The target is spore coat protein from Xanthomonadales.

Target sequence: MFQKKVALAVALMSLSGFAMGAPGATASSSFQVKLTISKACSVSTSGLLDLGTVSADSTNDVTQNASNINVKCSKTTAYKIGLKPGSNSANGTGTMAGSSGNTDTVSYALYQDAANSSPWGNTAGTNTKDAVGNGTTQNYTVYGKVLGTSLNVTPDVYTDTVAVTVTY

Starting nanobody, numbered sequentially along the chain: QLQLVESGGGLVQAGGSLRLSCTASGSAYLMGWFRQGPGKEREFVASINLGSGSTYYVDSVKGRFTISRDNAKNTLYLQMNSLKSEDTAVYYCAAGRDSDTGAFDHWGKGTRVTVSS

Predicted structure:
């Protein structure tokens, strides 16, 4: 008489690998669609900063402004606007020259504000105008000043060309 | 004149956190933070448009810094996490009140942040 014990191996199948095709089962996968948009800025100017006409015997400071700088930078783009007079000065100052044969010059200064307290130059992080783009055209006003002590010069038309640089 | 007063600067170890505050004496359309490290130009860090609530960050701080505001207290915050030695700078609060520009025309005096390794 022999009695066998049957060992029941409960394979815990554990498992194993049952996925189940119950009603409503879903398998899914994905792929990316990719587009890269890079930062972009443009700058243009309209008109001039006209300081007007003054008498050579005036001792009053000359101040004027012009809303003549237009900048369009992509949304969220931090940028700087620098101004560089013909002298290549980085500190917001320049000199205007008269017609041929006139050796006199008129010094002037450019400012970011109507109170003439913040020079507008071309030294990034110091005297540039800092801004953020929003994808539309943003218009900026330049403020100019000539000291009344600088007006005793040959009667003439005095001009200078200011380069406008947007760095982003 | 809009007044901007920063606070919360100090010395912190690398990997640490710091929160800067800026209290404004009036309203603005745009507020932000700039910083100037030793021997470096002042650079943009982050801004918030106070109308839309949209926030913007320089790439080097994305995911580590968070700009926010409390309108009731007229206060701007910069939460700085995972600080690095290159974050050492004077941090300036800045504001723009002209809704027609993106310009920051008003500036605080700054608060110093030093990150030691």
């Amino acid at each position: 008489m022999f009695q066998k014990k049957v060992a029941l191996a409960v394979a815990l199948m554990s498992l194993s690998g049952f996925a189940m095709g119950a009603p409503g089962a879903t398998a899914s996968s994905s792929f990316q669609v990719k587009l890269t948009i890079s930062k972009a800025c443009s700058v243009s100017t309209s008109g001039l900063l006209d300081l007007g006409t003054v008498s050579a015997d005036s001792t009053n400071d000359v101040t004027q402004n012009a809303s003549n700088i237009n900048v369009k930078c992509s949304k969220t783009t931090a940028y700087k606007i620098g101004l560089k007079p013909g002298s290549n000065s980085a500190n917001g100052t320049g000199t205007m020259a008269g017609s041929s044969g006139n050796t006199d010059t008129v010094s002037y200064a450019l400012y970011q504000d109507a109170a003439n307290s913040s020079p507008w130059g071309n030294t990034a992080g110091t005297n540039t105008k800092d801004a953020v783009g929003n994808g539309t055209t943003q218009n900026y006003t330049v403020y100019g000043k000539v000291l009344g002590t600088s007006l005793n010069v040959t009667p003439d038309v005095y001009t200078d060309t200011v380069a406008v640089t947007v760095t982003y | 004149q809009l007044q901007l007063v920063e606070s919360g600067g100090g010395l912190v170890q690398a990997g640490g956190s710091l929160r800067l505050s800026c209290t404004a004496s009036g309203s603005a359309y745009l507020m932000g933070w700039f910083r100037q490290g030793p021997g470096k130009e002042r650079e943009f860090v982050a801004s918030i448009n106070l109308g839309s609530g949209s926030t913007y960050y320089v790439d080097s701080v994305k995911g580590r810094f968070t700009i926010s505001r409390d309108n009731a207290k007229n206060t701007l915050y910069l939460q700085m996490n995972s600080l690095k030695s290159e974050d050492t700078a004077v941090y300036y609060c800045a504001a723009g009140r002209d809704s027609d520009t993106g310009a920051f025309d008003h500036w605080g005096k700054g608060t110093r942040v030093t990150v030691s390794s």

All structures and binding outcomes described here are computed predictions, not measurements.

## Candidate 1: positions 56, 100 and 104

The nanobody takes phenylalanine in place of Tyr56, beside CDR2, along with leucine in place of Asp100 and tyrosine in place of Phe104, both in CDR3. It ranks worse than the starting design. Neither version has a reliable position on the target, so contacts cannot explain the difference.

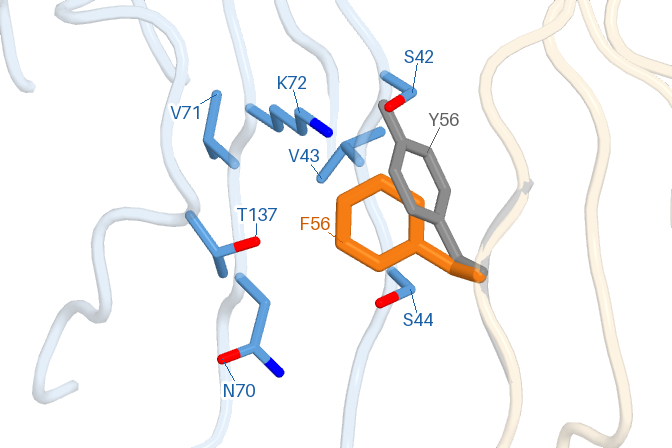
Phenylalanine (orange) in place of Tyr56 (gray), with the old binder laid onto the new pose and target residues including Val43, Asn70 and Lys72 in blue. Each close-up shows one of several predicted models, with close polar atoms joined by dashes; the text goes by what most predictions agree on, which may be fewer bonds.

## Candidate 2: positions 101, 103 and 104

Serine in place of Thr101, glycine in place of Ala103 and histidine in place of Phe104 together come out behind the start in the prediction. Each mutation takes nonpolar surface away from CDR3, which may matter, but the binding pose is still too uncertain to tell.

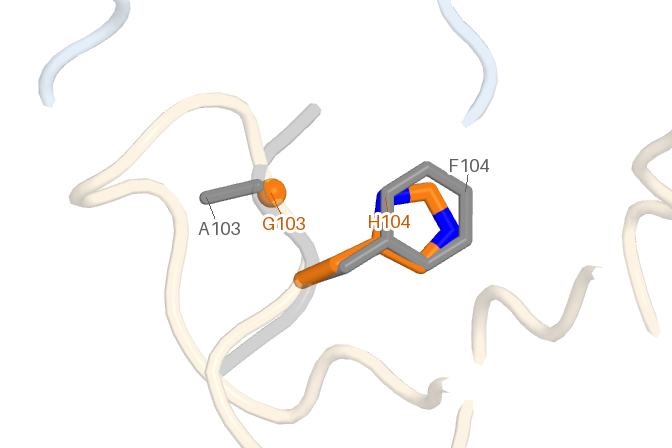
Histidine in place of Phe104 and glycine in place of Ala103, with the old binder laid onto the new pose.

## Candidate 3: leucine at 56

Leucine in place of Tyr56, on its own, ranks worse than the start. A branched aliphatic side chain replaces an aromatic ring, but with no dependable pose on either side, the drop cannot be traced to a contact.

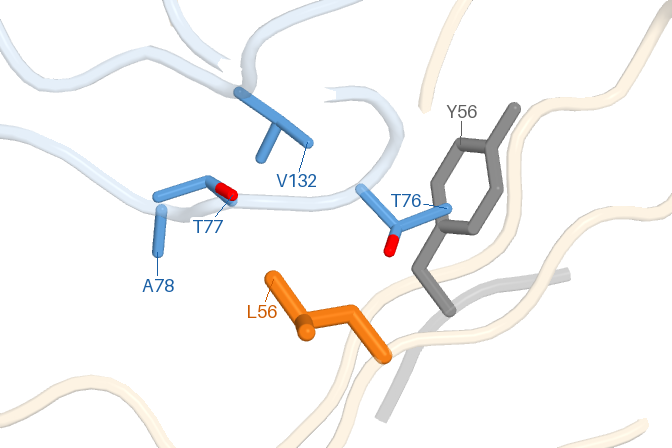
Leucine in place of Tyr56, with the target's Thr76, Thr77, Ala78 and Val132.

## Candidate 4: asparagine at 100

With asparagine in place of Asp100, the nanobody comes out far ahead in the prediction and becomes the best design so far. It now settles into a defined pose, although Asn100 only grazes the target's Gln138 and Asn139. Asparagine keeps roughly the shape of aspartate without its negative charge, so the gain may owe more to losing an unfavorable charge than to those faint contacts.

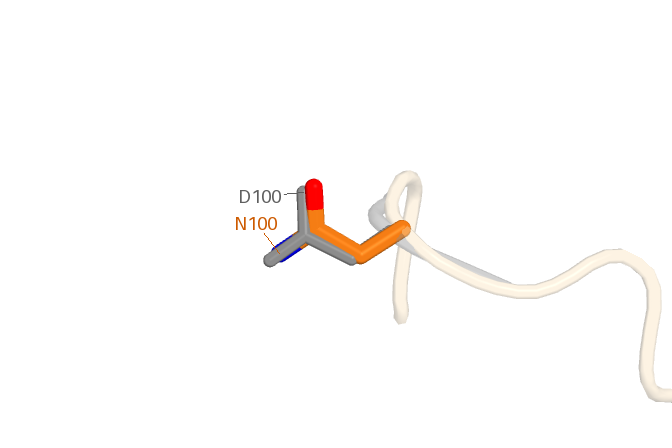
Asparagine in place of Asp100, with no target residue near enough to be drawn.

## Candidate 5: leucine at 56 with Asn100

Leucine in place of Tyr56 returns, now alongside Asn100, and ranks far worse than the best design so far. Tyr56 rests against the target's Thr76, whereas the leucine version has no clear pose. The ring may help steady the complex in this particular sequence background.

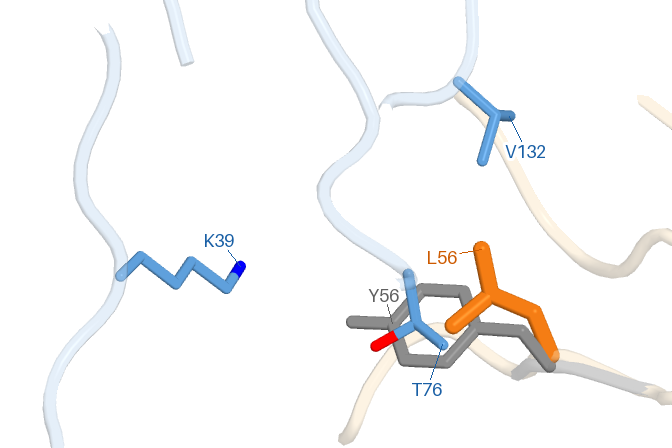
Leucine in place of Tyr56, with the target's Lys39, Thr76 and Val132.

## Candidate 6: isoleucine at 104

Isoleucine in place of Phe104 is predicted to be very harmful. Phe104 forms a backbone-to-backbone hydrogen bond with the target's Asp130 and lies against Ala131 and Val132 on the same strand. After the mutation, the nanobody can no longer be placed reliably. Isoleucine is hydrophobic too, which suggests that the broad, flat shape of phenylalanine matters here.

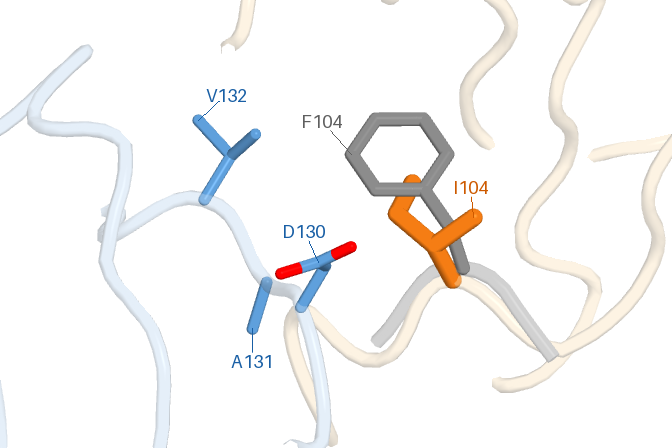
Isoleucine in place of Phe104, beside the target's Asp130, Ala131 and Val132.

## Candidate 7: positions 56, 100 and 104 again

This candidate combines histidine in place of Tyr56, methionine in place of Asn100 and tryptophan in place of Phe104. It falls far behind in the prediction. All three outgoing residues touch the target, Asn100 only lightly, and the pose becomes uncertain without them. Tryptophan may be too bulky against the target's Ala131 and Val132, but no single mutation can be blamed.

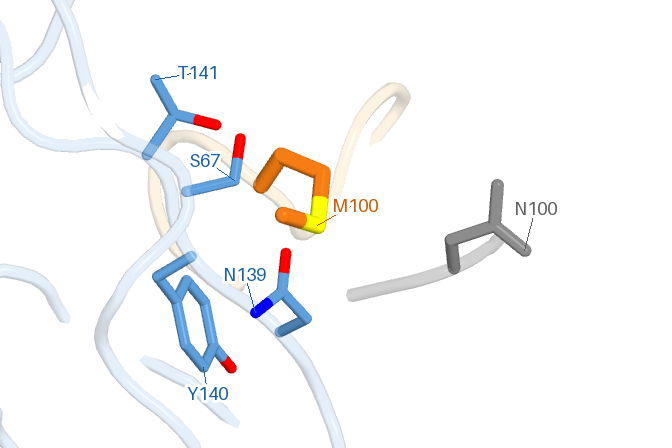
Methionine in place of Asn100, laid onto the earlier design's pose near the target's Ser67, Asn139, Tyr140 and Thr141.

## Candidate 8: aspartate at 49

Aspartate in place of Asn49, in CDR2, is predicted to be helpful, and it joins Asn100 in the best design so far. Neither the old residue nor the new one touches the target consistently, so contacts leave the gain unexplained. The added charge might act indirectly, perhaps on the shape of the loop.

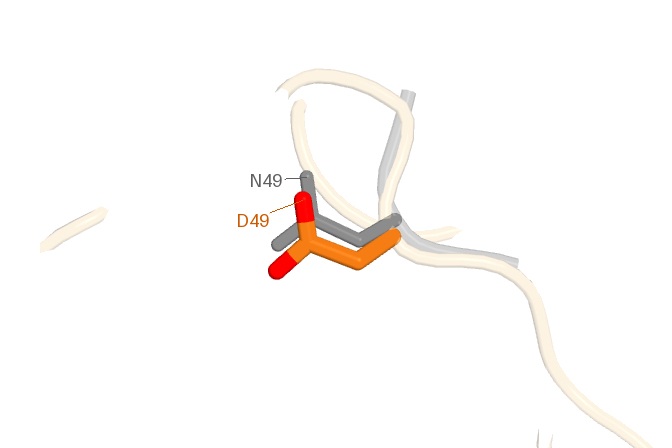
Aspartate in place of Asn49, with no target residue close enough to show.

## Candidate 9: positions 29, 52 and 56

Next come histidine in place of Tyr29 in CDR1, aspartate in place of Ser52 in CDR2, and leucine in place of Tyr56. The combination ranks better, and all three mutations carry forward.

Positions 29 and 52 have no lasting contact with the target before or after. Where Tyr56 meets the target's Thr76 and Val132, Leu56 also reaches its Ala78. Elsewhere, the binder's Leu30 gains contact with target Val132 as binder Phe44 loses it, and Phe104 now leans on target Asp130.

Leucine suits such a patch of small, methyl-bearing side chains, yet alone it ranks worse in both earlier backgrounds. Its value probably depends on His29, Asp49 or Asp52, or the accompanying mutations may simply outweigh its cost.

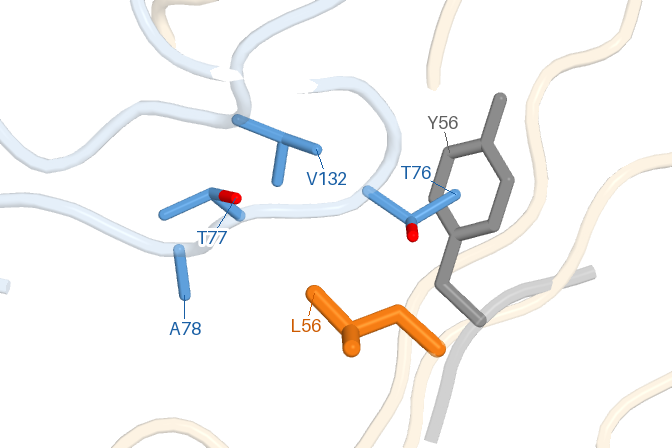
Leucine in place of Tyr56, shown with the target's Thr76, Thr77, Ala78 and Val132.

## Candidate 10: valine at 101

Valine in place of Thr101 ranks far worse than the best design so far. Both side chains sit against the target's Tyr140, but a backbone hydrogen bond that by now links the binder's Asn100 to target Asn139 disappears. Valine has a methyl where threonine has a hydroxyl, so that hydroxyl may help hold CDR3 in shape.

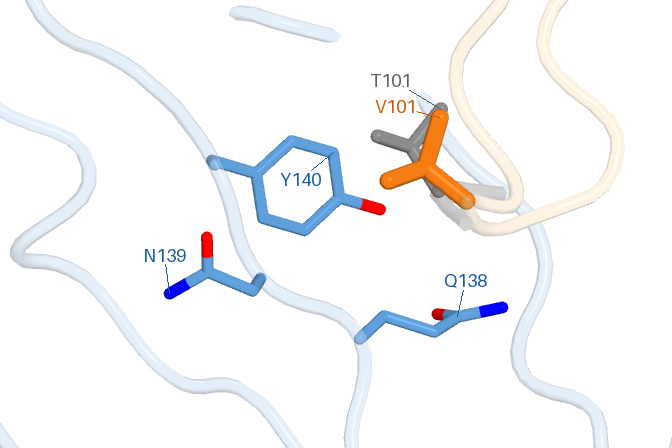
Valine in place of Thr101, next to the target's Gln138, Asn139 and Tyr140.

## Candidate 11: positions 100 to 102

Histidine in place of Asn100, tyrosine in place of Thr101 and glutamine in place of Gly102 are together predicted to be very harmful. The original stretch hugs the target: Asn100 bonds to its Asn139, Thr101 touches its Tyr140, and the Gly102 backbone hydrogen-bonds to its Val132 and Tyr140. The mutant finds no convincing pose, plausibly because larger side chains prevent so close an approach, though their effects cannot be separated.

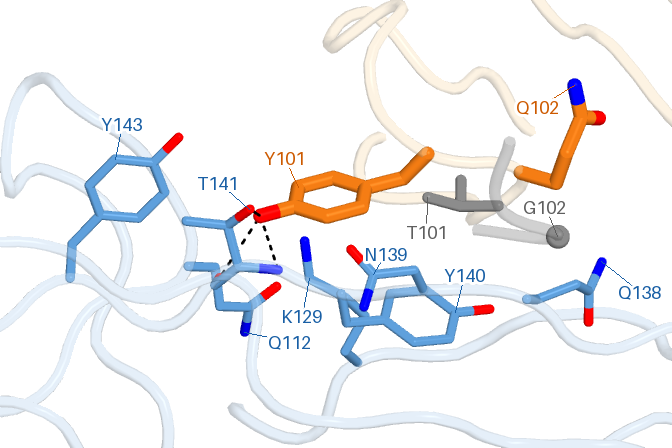
Tyrosine in place of Thr101 and glutamine in place of Gly102, with target residues including Lys129, Asn139 and Tyr140.

## Candidate 12: methionine at 104

With methionine in place of Phe104, the design comes out far behind in the prediction. The backbone bond to target Asp130 survives, but this position's packing against target Asp130, Ala131 and Val132 does not. The binder's Leu56 also loses touch with target Ala78 and Val132, and a new contact between binder Trp107 and target Asp130 does not compensate. A flexible chain seems a poor substitute for the ring.

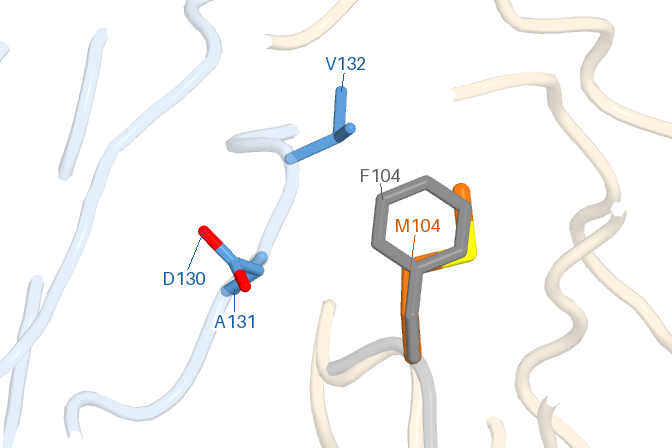
Methionine in place of Phe104, with the target's Asp130, Ala131 and Val132.

## Candidate 13: tyrosine at 103

Tyrosine in place of Ala103 ranks far worse. Alanine tucks against the target's Lys129, while the tyrosine version has no trustworthy pose. With both neighboring residues bonded to the target's backbone, there is probably little room for a large ring.

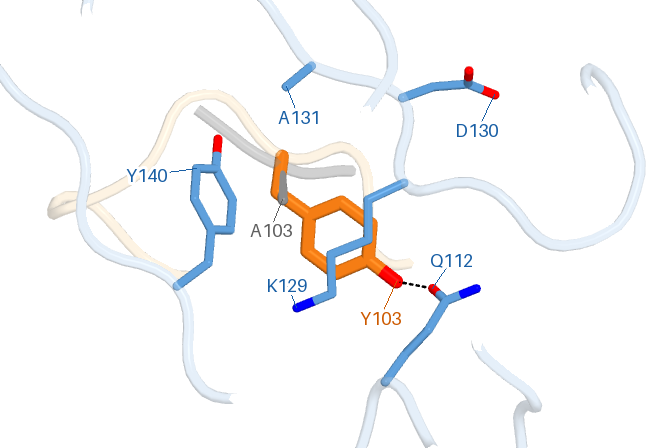
Tyrosine in place of Ala103, among target residues including Lys129, Asp130 and Tyr140.

## Candidate 14: isoleucine at 56

Isoleucine in place of Leu56 is predicted to be harmful. It still touches the target's Thr76 and Val132 but misses its Ala78, and the backbone bond between binder Asn100 and target Asn139 is lost. The two side chains are the same size, so branching nearer the backbone likely accounts for the poorer fit.

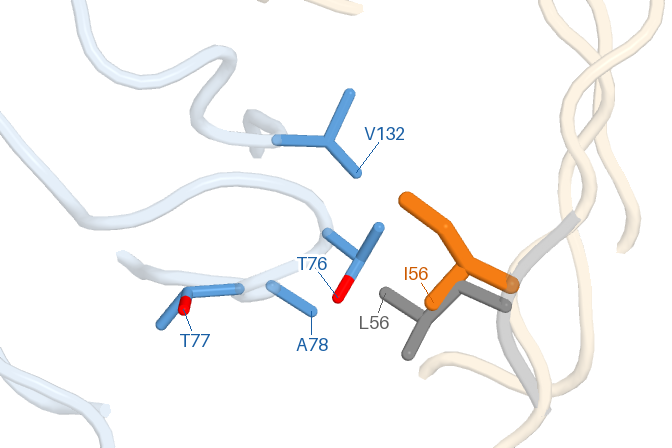
Isoleucine in place of Leu56, with the target's Thr76, Thr77, Ala78 and Val132.

## Candidate 15: lysine at 101

Putting lysine in place of Thr101 leaves the design far behind in the prediction. The residue's contact shifts from target Tyr140 to target Asn139, and the binder's Glu41 parts from target Ala124. A long, charged side chain apparently cannot sit where compact threonine does.

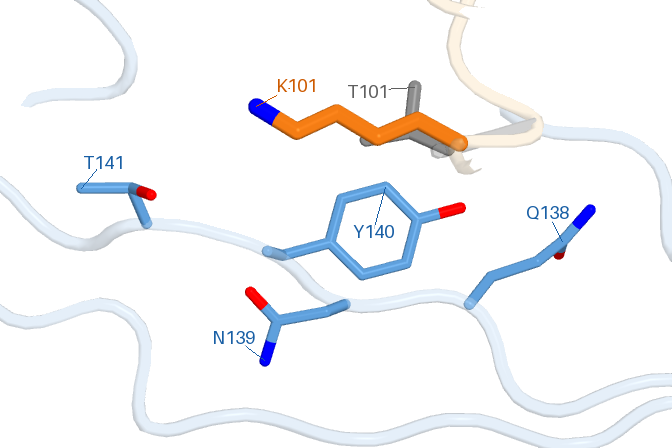
Lysine in place of Thr101, near the target's Gln138, Asn139, Tyr140 and Thr141.

## Candidate 16: positions 56, 101 and 103

This candidate has tyrosine in place of Leu56, phenylalanine in place of Thr101 and aspartate in place of Ala103. It ranks far worse. The old residues touch the target's Thr76 patch, Tyr140 and Lys129 respectively, and the mutant has no settled pose. Aspartate might seem a natural partner for that lysine, but any attraction fails to rescue this combination.

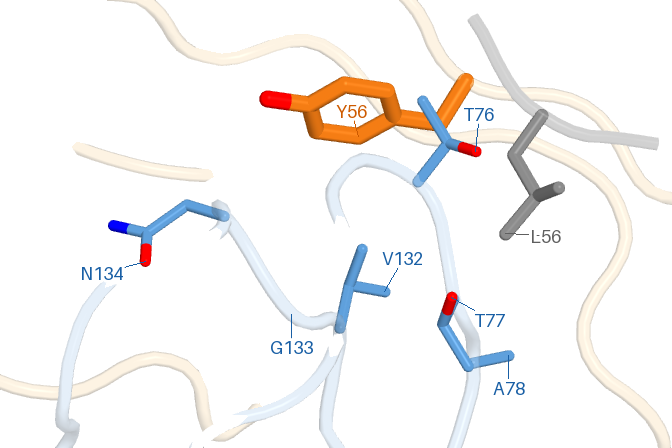
Tyrosine in place of Leu56, with target residues including Thr76, Ala78 and Val132.

## Candidate 17: glutamate at 105

Glutamate in place of Asp105, late in CDR3, is predicted to be harmless: it ranks about the same, and Asp105 stays. Aspartate forms a salt bridge with the target's Lys129, whereas the longer glutamate holds no consistent contact. That bridge therefore seems to contribute little.

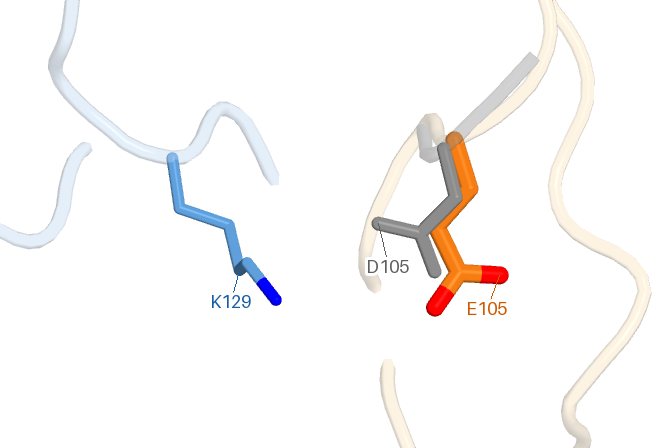
Glutamate in place of Asp105, with the target's Lys129.

## What this target wants from a binder

The best design overall is candidate 9, which ranks far better than the start and has a confidently predicted interface. It differs from the start by His29, Asp49, Asp52, Leu56 and Asn100.

Final sequence: QLQLVESGGGLVQAGGSLRLSCTASGSAHLMGWFRQGPGKEREFVASIDLGDGSTLYVDSVKGRFTISRDNAKNTLYLQMNSLKSEDTAVYYCAAGRDSNTGAFDHWGKGTRVTVSS

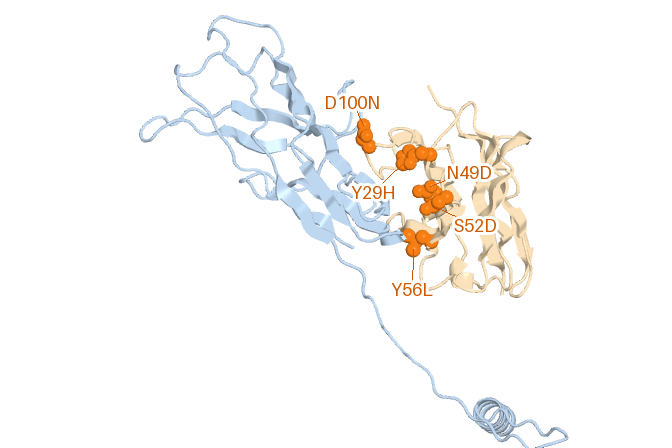
The whole final complex, with the target pale blue, the binder pale orange and the side chains that differ from the start as orange spheres.

The predictions favor a CDR3 that lies close along the target's strands, with Asn100, Gly102 and Phe104 bonded backbone to backbone with target Asn139, Val132 and Asp130 respectively. They prefer neutral asparagine over aspartate at 100, threonine at 101 against target Tyr140, small alanine at 103 and a phenyl ring at 104. Glycine looks well suited to 102, though it is never changed alone, and 105 accepts either acidic residue.

Outside CDR3, Leu56 covers the target's Thr76, Ala78 and Val132, but it is favored only in the company of His29, Asp49 and Asp52. The binder's Leu30, Phe34 and Phe44 add packing on target Val132, Asp130 and Ala78 respectively. Its Glu41 and Arg42 meet the target's Ala124–Gly125 loop, and Arg42 forms a salt bridge with target Asp130. These supporting residues are never mutated, so their importance is untested.

The predictions disfavor swapping the ring at 104 for isoleucine or methionine, adding bulk at 103, placing valine or lysine at 101, and using isoleucine at 56. On this surface, even a replacement of nearly the same size can cost a modelled backbone hydrogen bond elsewhere.